# A nanobody against a DUF86 domain-containing protein

The surface covered by this nanobody was the C-terminal helix and a nearby loop of a DUF86 domain-containing protein from Verrucomicrobiota. Nothing here was measured: the structures and binding effects are all computational predictions.

Target: MSKREPSVLLDDIRASIEKIQRYTAGLDEGSFLADEKTIDAVVRNLEIIGEAAKQLPAEFKNRHSAIRWAQIAGLRNRIVHDYAGTDLKLVWNILQTAIPKLALQIVELK

Starting nanobody: QVQLVESGGGLVQVGGSLRLSCVVSGSDFSRRLMGWYRQAPGKRREMVADITSQGLTLYAGSVKGRFTISRDNAKKTSYLQMNNVKPEDTGVYYCRLEDPSDYWGQGTQVTVSS

Co-folded model of the target and the binder:
């Protein structure tokens, strides 16, 4: 059985969101920006979310077009600048806005 | 044709309360994610609150503890109870019905005066 069914990919997204939320629980922006280990773990999980979103079938994504799949798939590219490194304030904003929203949107999916 | 009609906006004093309503027609309301968003002049539209078909909620940090989103599936209506309002809450409030597709209301103005 292929591991690329939509339900498996959605479970990967849910698991990575849970990890991000657990790793950043109790942090504010200042403490997050100072925590290199947590930043690395968060960025890694954003990559996992983006990769899972890329692998979802186009037909599935078209049926759920309220979710900004292309933006999710490009999360890491949006926060990393080749010459400036990771935009940590943008990462923090994503964690406070897009990630909780995606978590709710994923709940509405079967 | 899905229609969303907001009501309940208006003038409210700082520290006061206001309740917004959004009536939905032409959709299977009971199975969809509902949200309230707001836009202040010169700013981007921002999420205020979301509620899933099962009643799970999400709030913007700036309104947490002061605003409550709810829904009545029988009436196909979403509510935003705004308590202890602040000048920062001034703006046009939009309801949103999403998943699988986005639908937006036309908005209702809320103005907080001191």
């Amino acid at each position: 059985m292929s591991k690329r069914e939509p339900s498996v990919l959605l479970d990967d997204i849910r698991a990575s969101i849970e990890k991000i939320q657990r790793y950043t629980a109790g942090l504010d922006e200042g403490s997050f920006l100072a925590d290199e280990k947590t930043i690395d773990a968060v960025v890694r999980n954003l990559e996992i979310i983006g990769e899972a979103a890329k692998q979802l079938p186009a037909e599935f994504k078209n049926r759920h077009s309220a979710i900004r799949w292309a933006q999710i798939a490009g999360l890491r590219n949006r926060i990393v600048h080749d010459y400036a490194g990771t935009d940590l304030k943008l990462v923090w904003n994503i964690l406070q806005t897009a990630i909780p929203k995606l978590a709710l949107q994923i709940v509405e999916l079967k | 044709q899905v229609q969303l009609v907001e009501s309940g906006g208006g003038l409210v004093q700082v520290g006061g309360s206001l309740r917004l309503s959004c009536v939905v027609s032409g959709s299977d309301f009971s199975r969809r994610l509902m949200g309230w968003y707001r836009q202040a002049p010169g700013k981007r539209r921002e999420m205020v609150a979301d509620i899933t078909s099962q009643g799970l909620t999400l709030y913007a940090g700036s309104v947490k503890g002061r605003f409550t989103i709810s829904r009545d599936n029988a009436k196909k209506t979403s509510y935003l109870q705004m308590n202890n309002v602040k000048p920062e809450d001034t703006g046009v409030y939009y309801c949103r019905l999403e998943d699988p597709s986005d639908y937006w209301g036309q908005g209702t103005q809320v103005t907080v005066s001191s």

Numbering is sequential along each chain, with no antibody scheme. Residues belong to the nanobody unless identified as the target's. Each mutant was made from, and compared with, the running best, initially the starting nanobody.

## 1. P100S

P100, in CDR3, made a backbone-to-backbone hydrogen bond with target S65. Serine was predicted to impair binding severely, and no reliable pose emerged. Serine can make the same bond, so proline's contribution was probably to stiffen the loop.

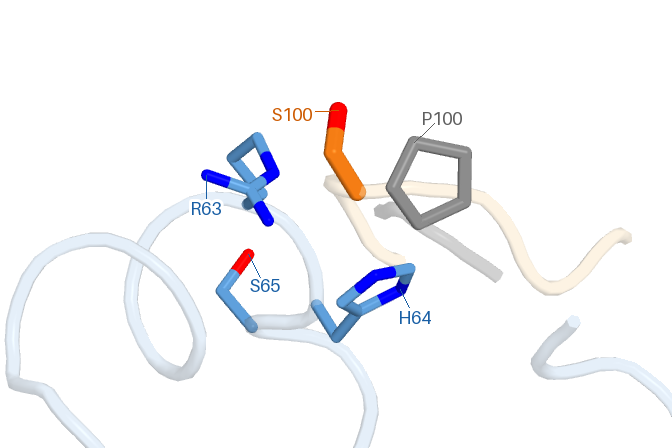
P100S (old side chain gray, new orange) overlaid on the earlier pose, with target R63, H64 and S65 in blue. The close-ups each come from a single predicted structure, whose polar contacts are dashed; the text goes by what most predictions agree on, which may be fewer bonds.

## 2. T52N/E98D/S101R

In CDR2, T52 rested against target L104. In CDR3, E98 formed a salt bridge with target K101 and a hydrogen bond with target Q105, while S101 grazed target S65. Predicted binding was essentially unchanged, and the running best stayed.

N52 hydrogen-bonded to the backbone of target L104, and Q54 gained contact with target V107. The shorter D98 gave up both polar bonds and lay against target A66, while R101 remained peripheral. Gains and losses may have cancelled.

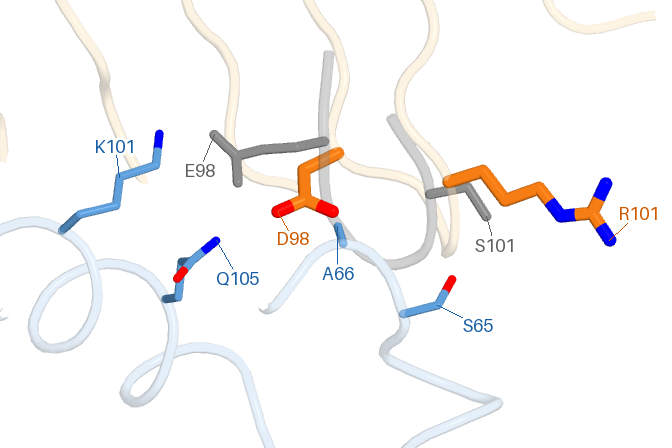
E98D and S101R with target S65, A66, K101 and Q105.

## 3. L33I

L33, in CDR1, lay against target Q105 and E108. Isoleucine was predicted to improve binding, and this mutant became the running best. I33 kept both contacts and added target L104, although framework Y37 lost its hydrogen bond to target K101. Branching nearer the backbone may have fitted the helix more snugly.

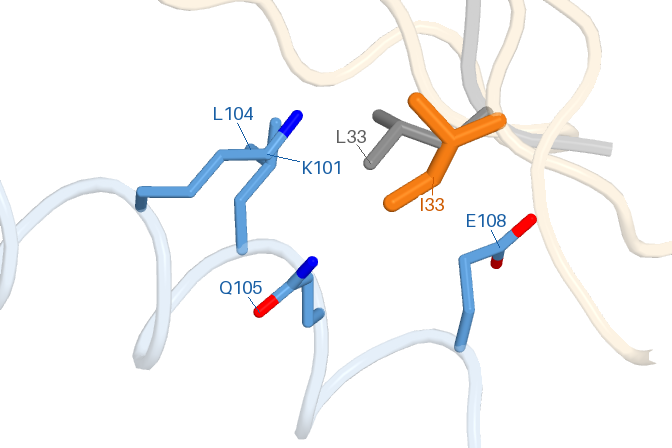
L33I with target K101, L104, Q105 and E108.

## 4. T52D/D99E/P100G

T52 now touched target L104 and E108. In CDR3, D99 met target H64, and P100 bonded to target S65 through its backbone. The combination was predicted to impair binding greatly, leaving no dependable pose. A carboxylate beside target E108 and a flexible glycine in CDR3 were both plausible causes.

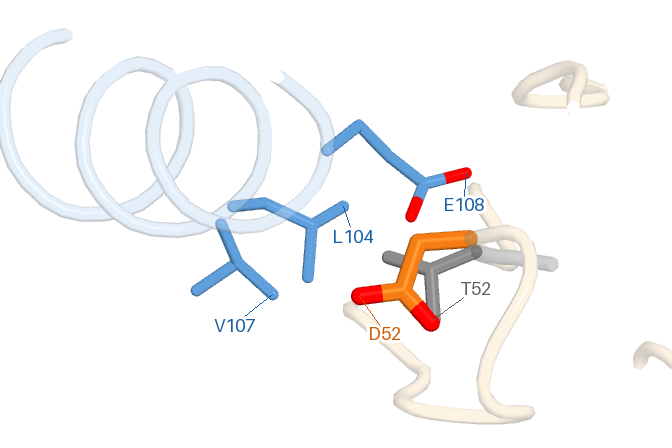
T52D overlaid on the earlier pose, with target L104, V107 and E108.

## 5. L56F

L56, in CDR2, sat against target L104. With phenylalanine, binding was predicted to be badly impaired, and the complex could not be modelled with confidence. Both residues are hydrophobic, so the ring's size or shape was the likely problem.

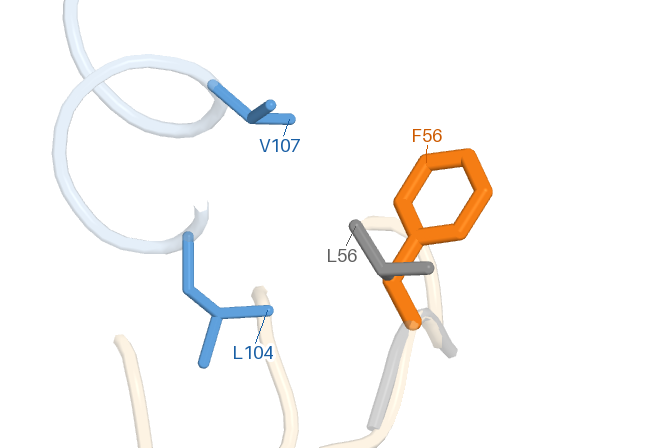
L56F overlaid on the earlier pose, with target L104 and V107.

## 6. T52D/S53M/L56I

Within CDR2, T52 contacted target L104 and E108, S53 hydrogen-bonded to that glutamate, and L56 touched the leucine. These mutations were predicted to impair binding sharply, with no credible pose. Removing the serine hydroxyl while adding a negative charge may have made the loop a poor partner for target E108.

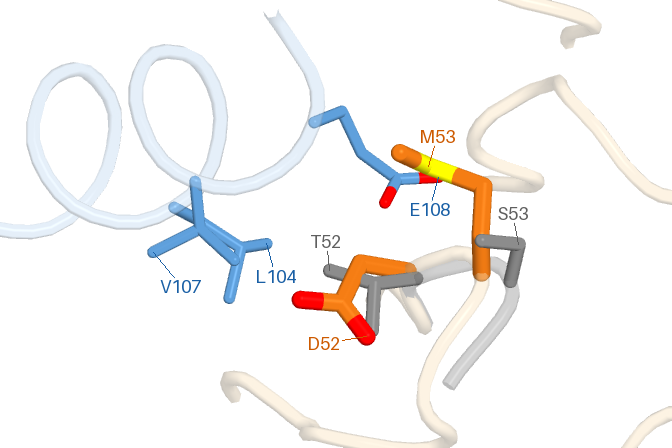
T52D and S53M overlaid on the earlier pose, with target L104, V107 and E108.

## 7. I33L/M34T/P100S

I33 touched target L104, Q105 and E108, its CDR1 neighbor M34 had no consistent contact, and P100 bonded to target S65. A large impairment of binding was predicted, and the pose became uncertain. I33L reversed a favorable mutation and P100S had been damaging alone, so nothing could be concluded about M34T.

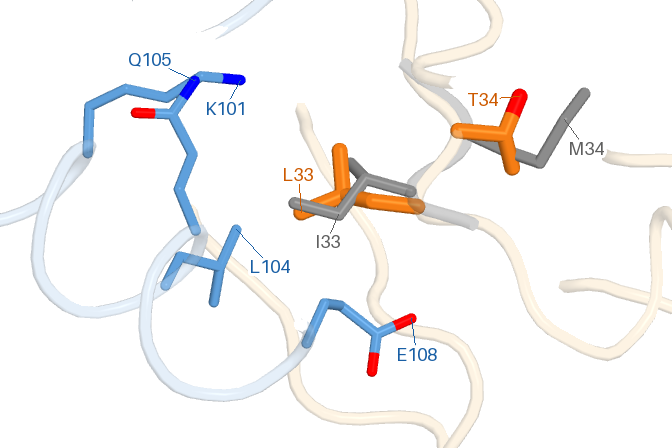
I33L and M34T overlaid on the earlier pose, with target K101, L104, Q105 and E108.

## 8. D50F/T52S/L58A

In CDR2, D50 formed a salt bridge with target K101, T52 touched target L104 and E108, and L58 covered target P100, K101 and L104. Together the mutations were predicted to improve binding greatly, and all three entered the running best.

The nanobody shifted. F50 lay across target T97, P100 and K101, A58 retained only target L104, and S52 merely brushed it. Framework M47 reached target T97, and D99 reached target R68. I33 lost target L104 and E108, and S53 lost its backbone bond to that glutamate.

The ring probably suited the nonpolar parts of these helix residues, with smaller neighbors making room and CDR3 acids still pairing with the lysine. No mutation's share was isolated.

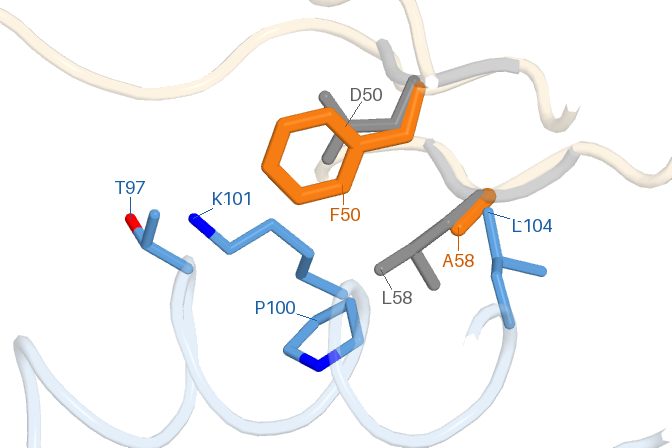
D50F and L58A with target T97, P100, K101 and L104, the old binder overlaid on the new pose.

## 9. L56V/T57R/D99V

In CDR2, L56 now contacted target V107 and T57 skimmed target L104. D99 formed salt bridges with target R68 and K101 and hydrogen-bonded to target Q105. The mutant was predicted to impair binding heavily and had no reliable pose. Valine could replace none of D99's polar bonds, though the CDR2 changes may also have mattered.

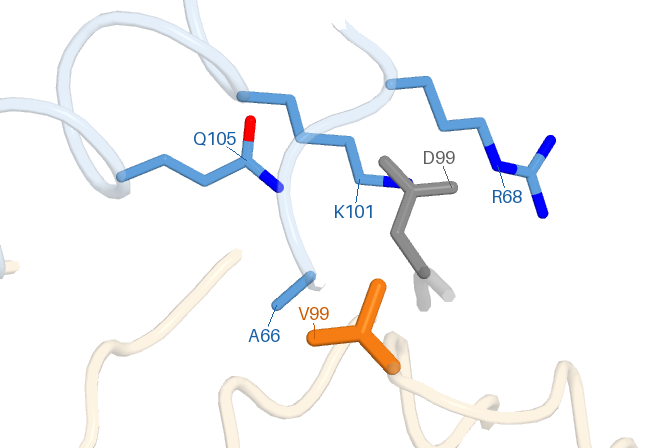
D99V with target A66, R68, K101 and Q105.

## 10. D99G

This mutation removed only the side chain that linked target R68, K101 and Q105. Glycine was predicted to impair binding severely. G99 scarcely reached target R68, suggesting that the carboxylate had tied CDR3 to both the target's loop and its helix, although added flexibility may have contributed.

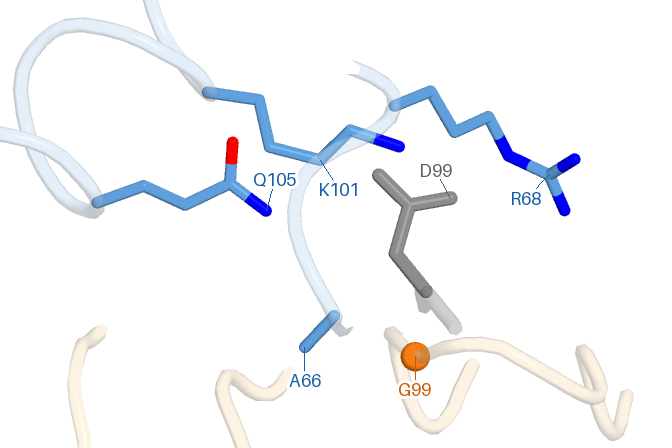
D99G with target A66, R68, K101 and Q105.

## 11. D99F

An aromatic ring replaced the same aspartate between target R68 and K101. Here the prediction was greatly impaired binding, without a trustworthy pose. Bulk apparently could not substitute for negative charge at this basic site.

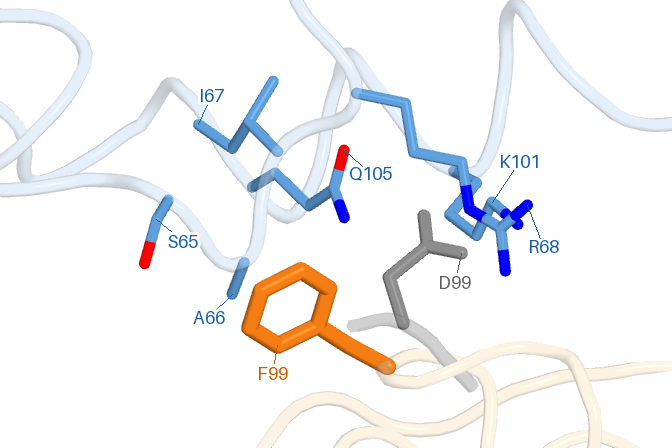
D99F overlaid on the earlier pose, with nearby target residues including R68, K101 and Q105.

## 12. E98A/D99Y/D102W

In CDR3, E98 paired with target K101, D99 paired with target R68 and K101, and D102 lightly touched the arginine. Replacing all three was predicted to impair binding drastically, and no convincing pose remained. The loop had probably lost its charge complementarity, and two large rings may have crowded it.

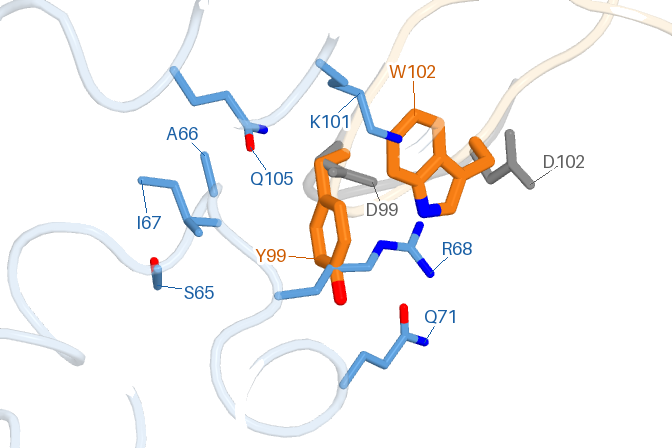
D99Y and D102W overlaid on the earlier pose, with nearby target residues including R68, Q71 and K101.

## 13. E98Q

E98 lay along target K101 and formed a salt bridge with it. Glutamine, similar in size but neutral, was predicted to impair binding greatly. Q98 hardly touched the lysine, which pointed to charge as the requirement. Mutant 2 had tolerated losing this bridge, but it kept an acid here, carried other mutations and preceded the shift in pose.

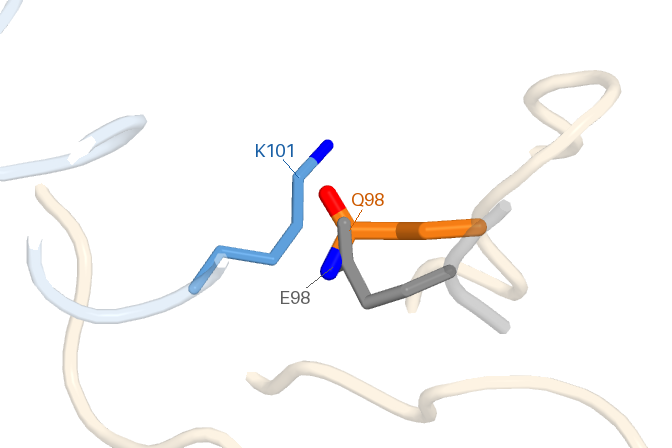
E98Q with target K101.

## 14. I33A/F50D/Q54R

I33 touched target Q105, F50 covered target T97, P100 and K101, and Q54, in CDR2, leaned on target E108. Binding was predicted to be severely impaired, with no well-defined pose. Aspartate had served at position 50 in the starting design, but beside the smaller S52, A58 and now A33 it may have left too little nonpolar contact.

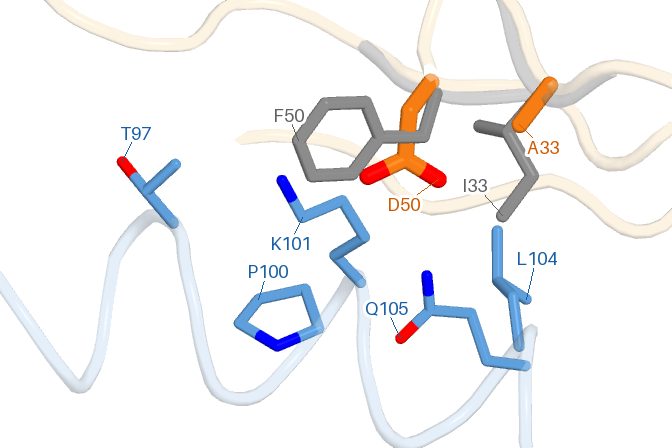
F50D and I33A overlaid on the earlier pose, with target T97, P100, K101, L104 and Q105.

## 15. T57I

T57 made only glancing contact with target L104. Isoleucine was predicted to leave binding about the same, so it was not kept. I57 was equally marginal, and its extra hydrophobic surface presumably had nothing to cover.

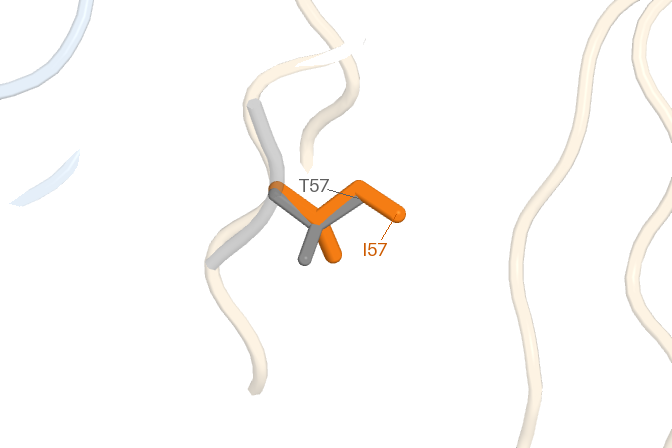
T57I, with no target residue near enough to be drawn.

## 16. F50Y/T57M/D99E

F50 spanned target T97, P100 and K101, T57 grazed target L104, and D99 bonded to target R68, K101 and Q105. This mutant was predicted to impair binding and was not carried forward.

Y50 kept the ring's contacts and hydrogen-bonded to the backbone of target T97, but M47 lost that residue. M57 stayed peripheral. E99 preserved both salt bridges but lost the bond to target Q105. Retaining the charge may explain why the penalty was smaller than with uncharged residues at position 99.

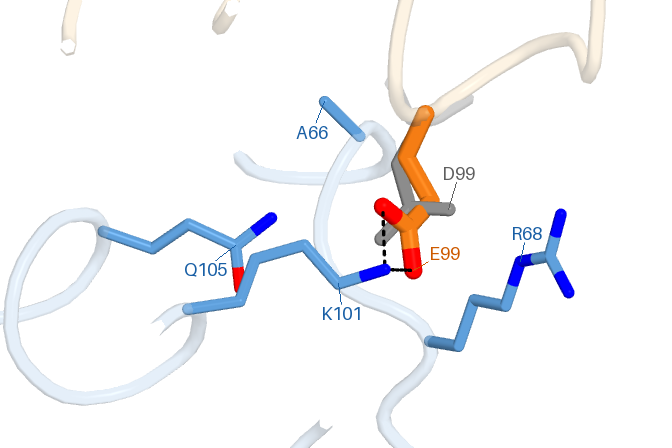
D99E with target A66, R68, K101 and Q105.

## The best design and what the target wants

The best design was mutant 8, carrying L33I/D50F/T52S/L58A. It had a confidently modelled interface and was predicted to bind far better than the start.

Final nanobody: QVQLVESGGGLVQVGGSLRLSCVVSGSDFSRRIMGWYRQAPGKRREMVAFISSQGLTAYAGSVKGRFTISRDNAKKTSYLQMNNVKPEDTGVYYCRLEDPSDYWGQGTQVTVSS

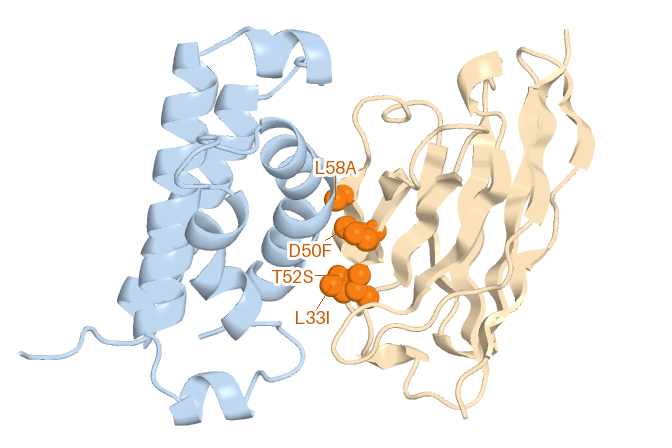
The final complex, target pale blue and nanobody pale orange, with side chains that differ from the start as orange spheres.

The predictions favored acids facing the target's basic patch: E98 against target K101, and D99 joining target R68, K101 and Q105. On the helix, they favored F50 over target T97, P100 and K101, together with small residues at 52 and 58. Aliphatic side chains completed the interface, with I33 on target Q105, M47 on target T97 and L56 on target V107. Position 57 offered little.

The predictions argued most clearly against neutralizing position 98 or 99. Before the pose shifted, they also disfavored phenylalanine at 56 and replacing the nanobody's P100, which finally sat against target A66 and R68. Aspartate at 52 was suspect too, though it was only tried alongside other mutations.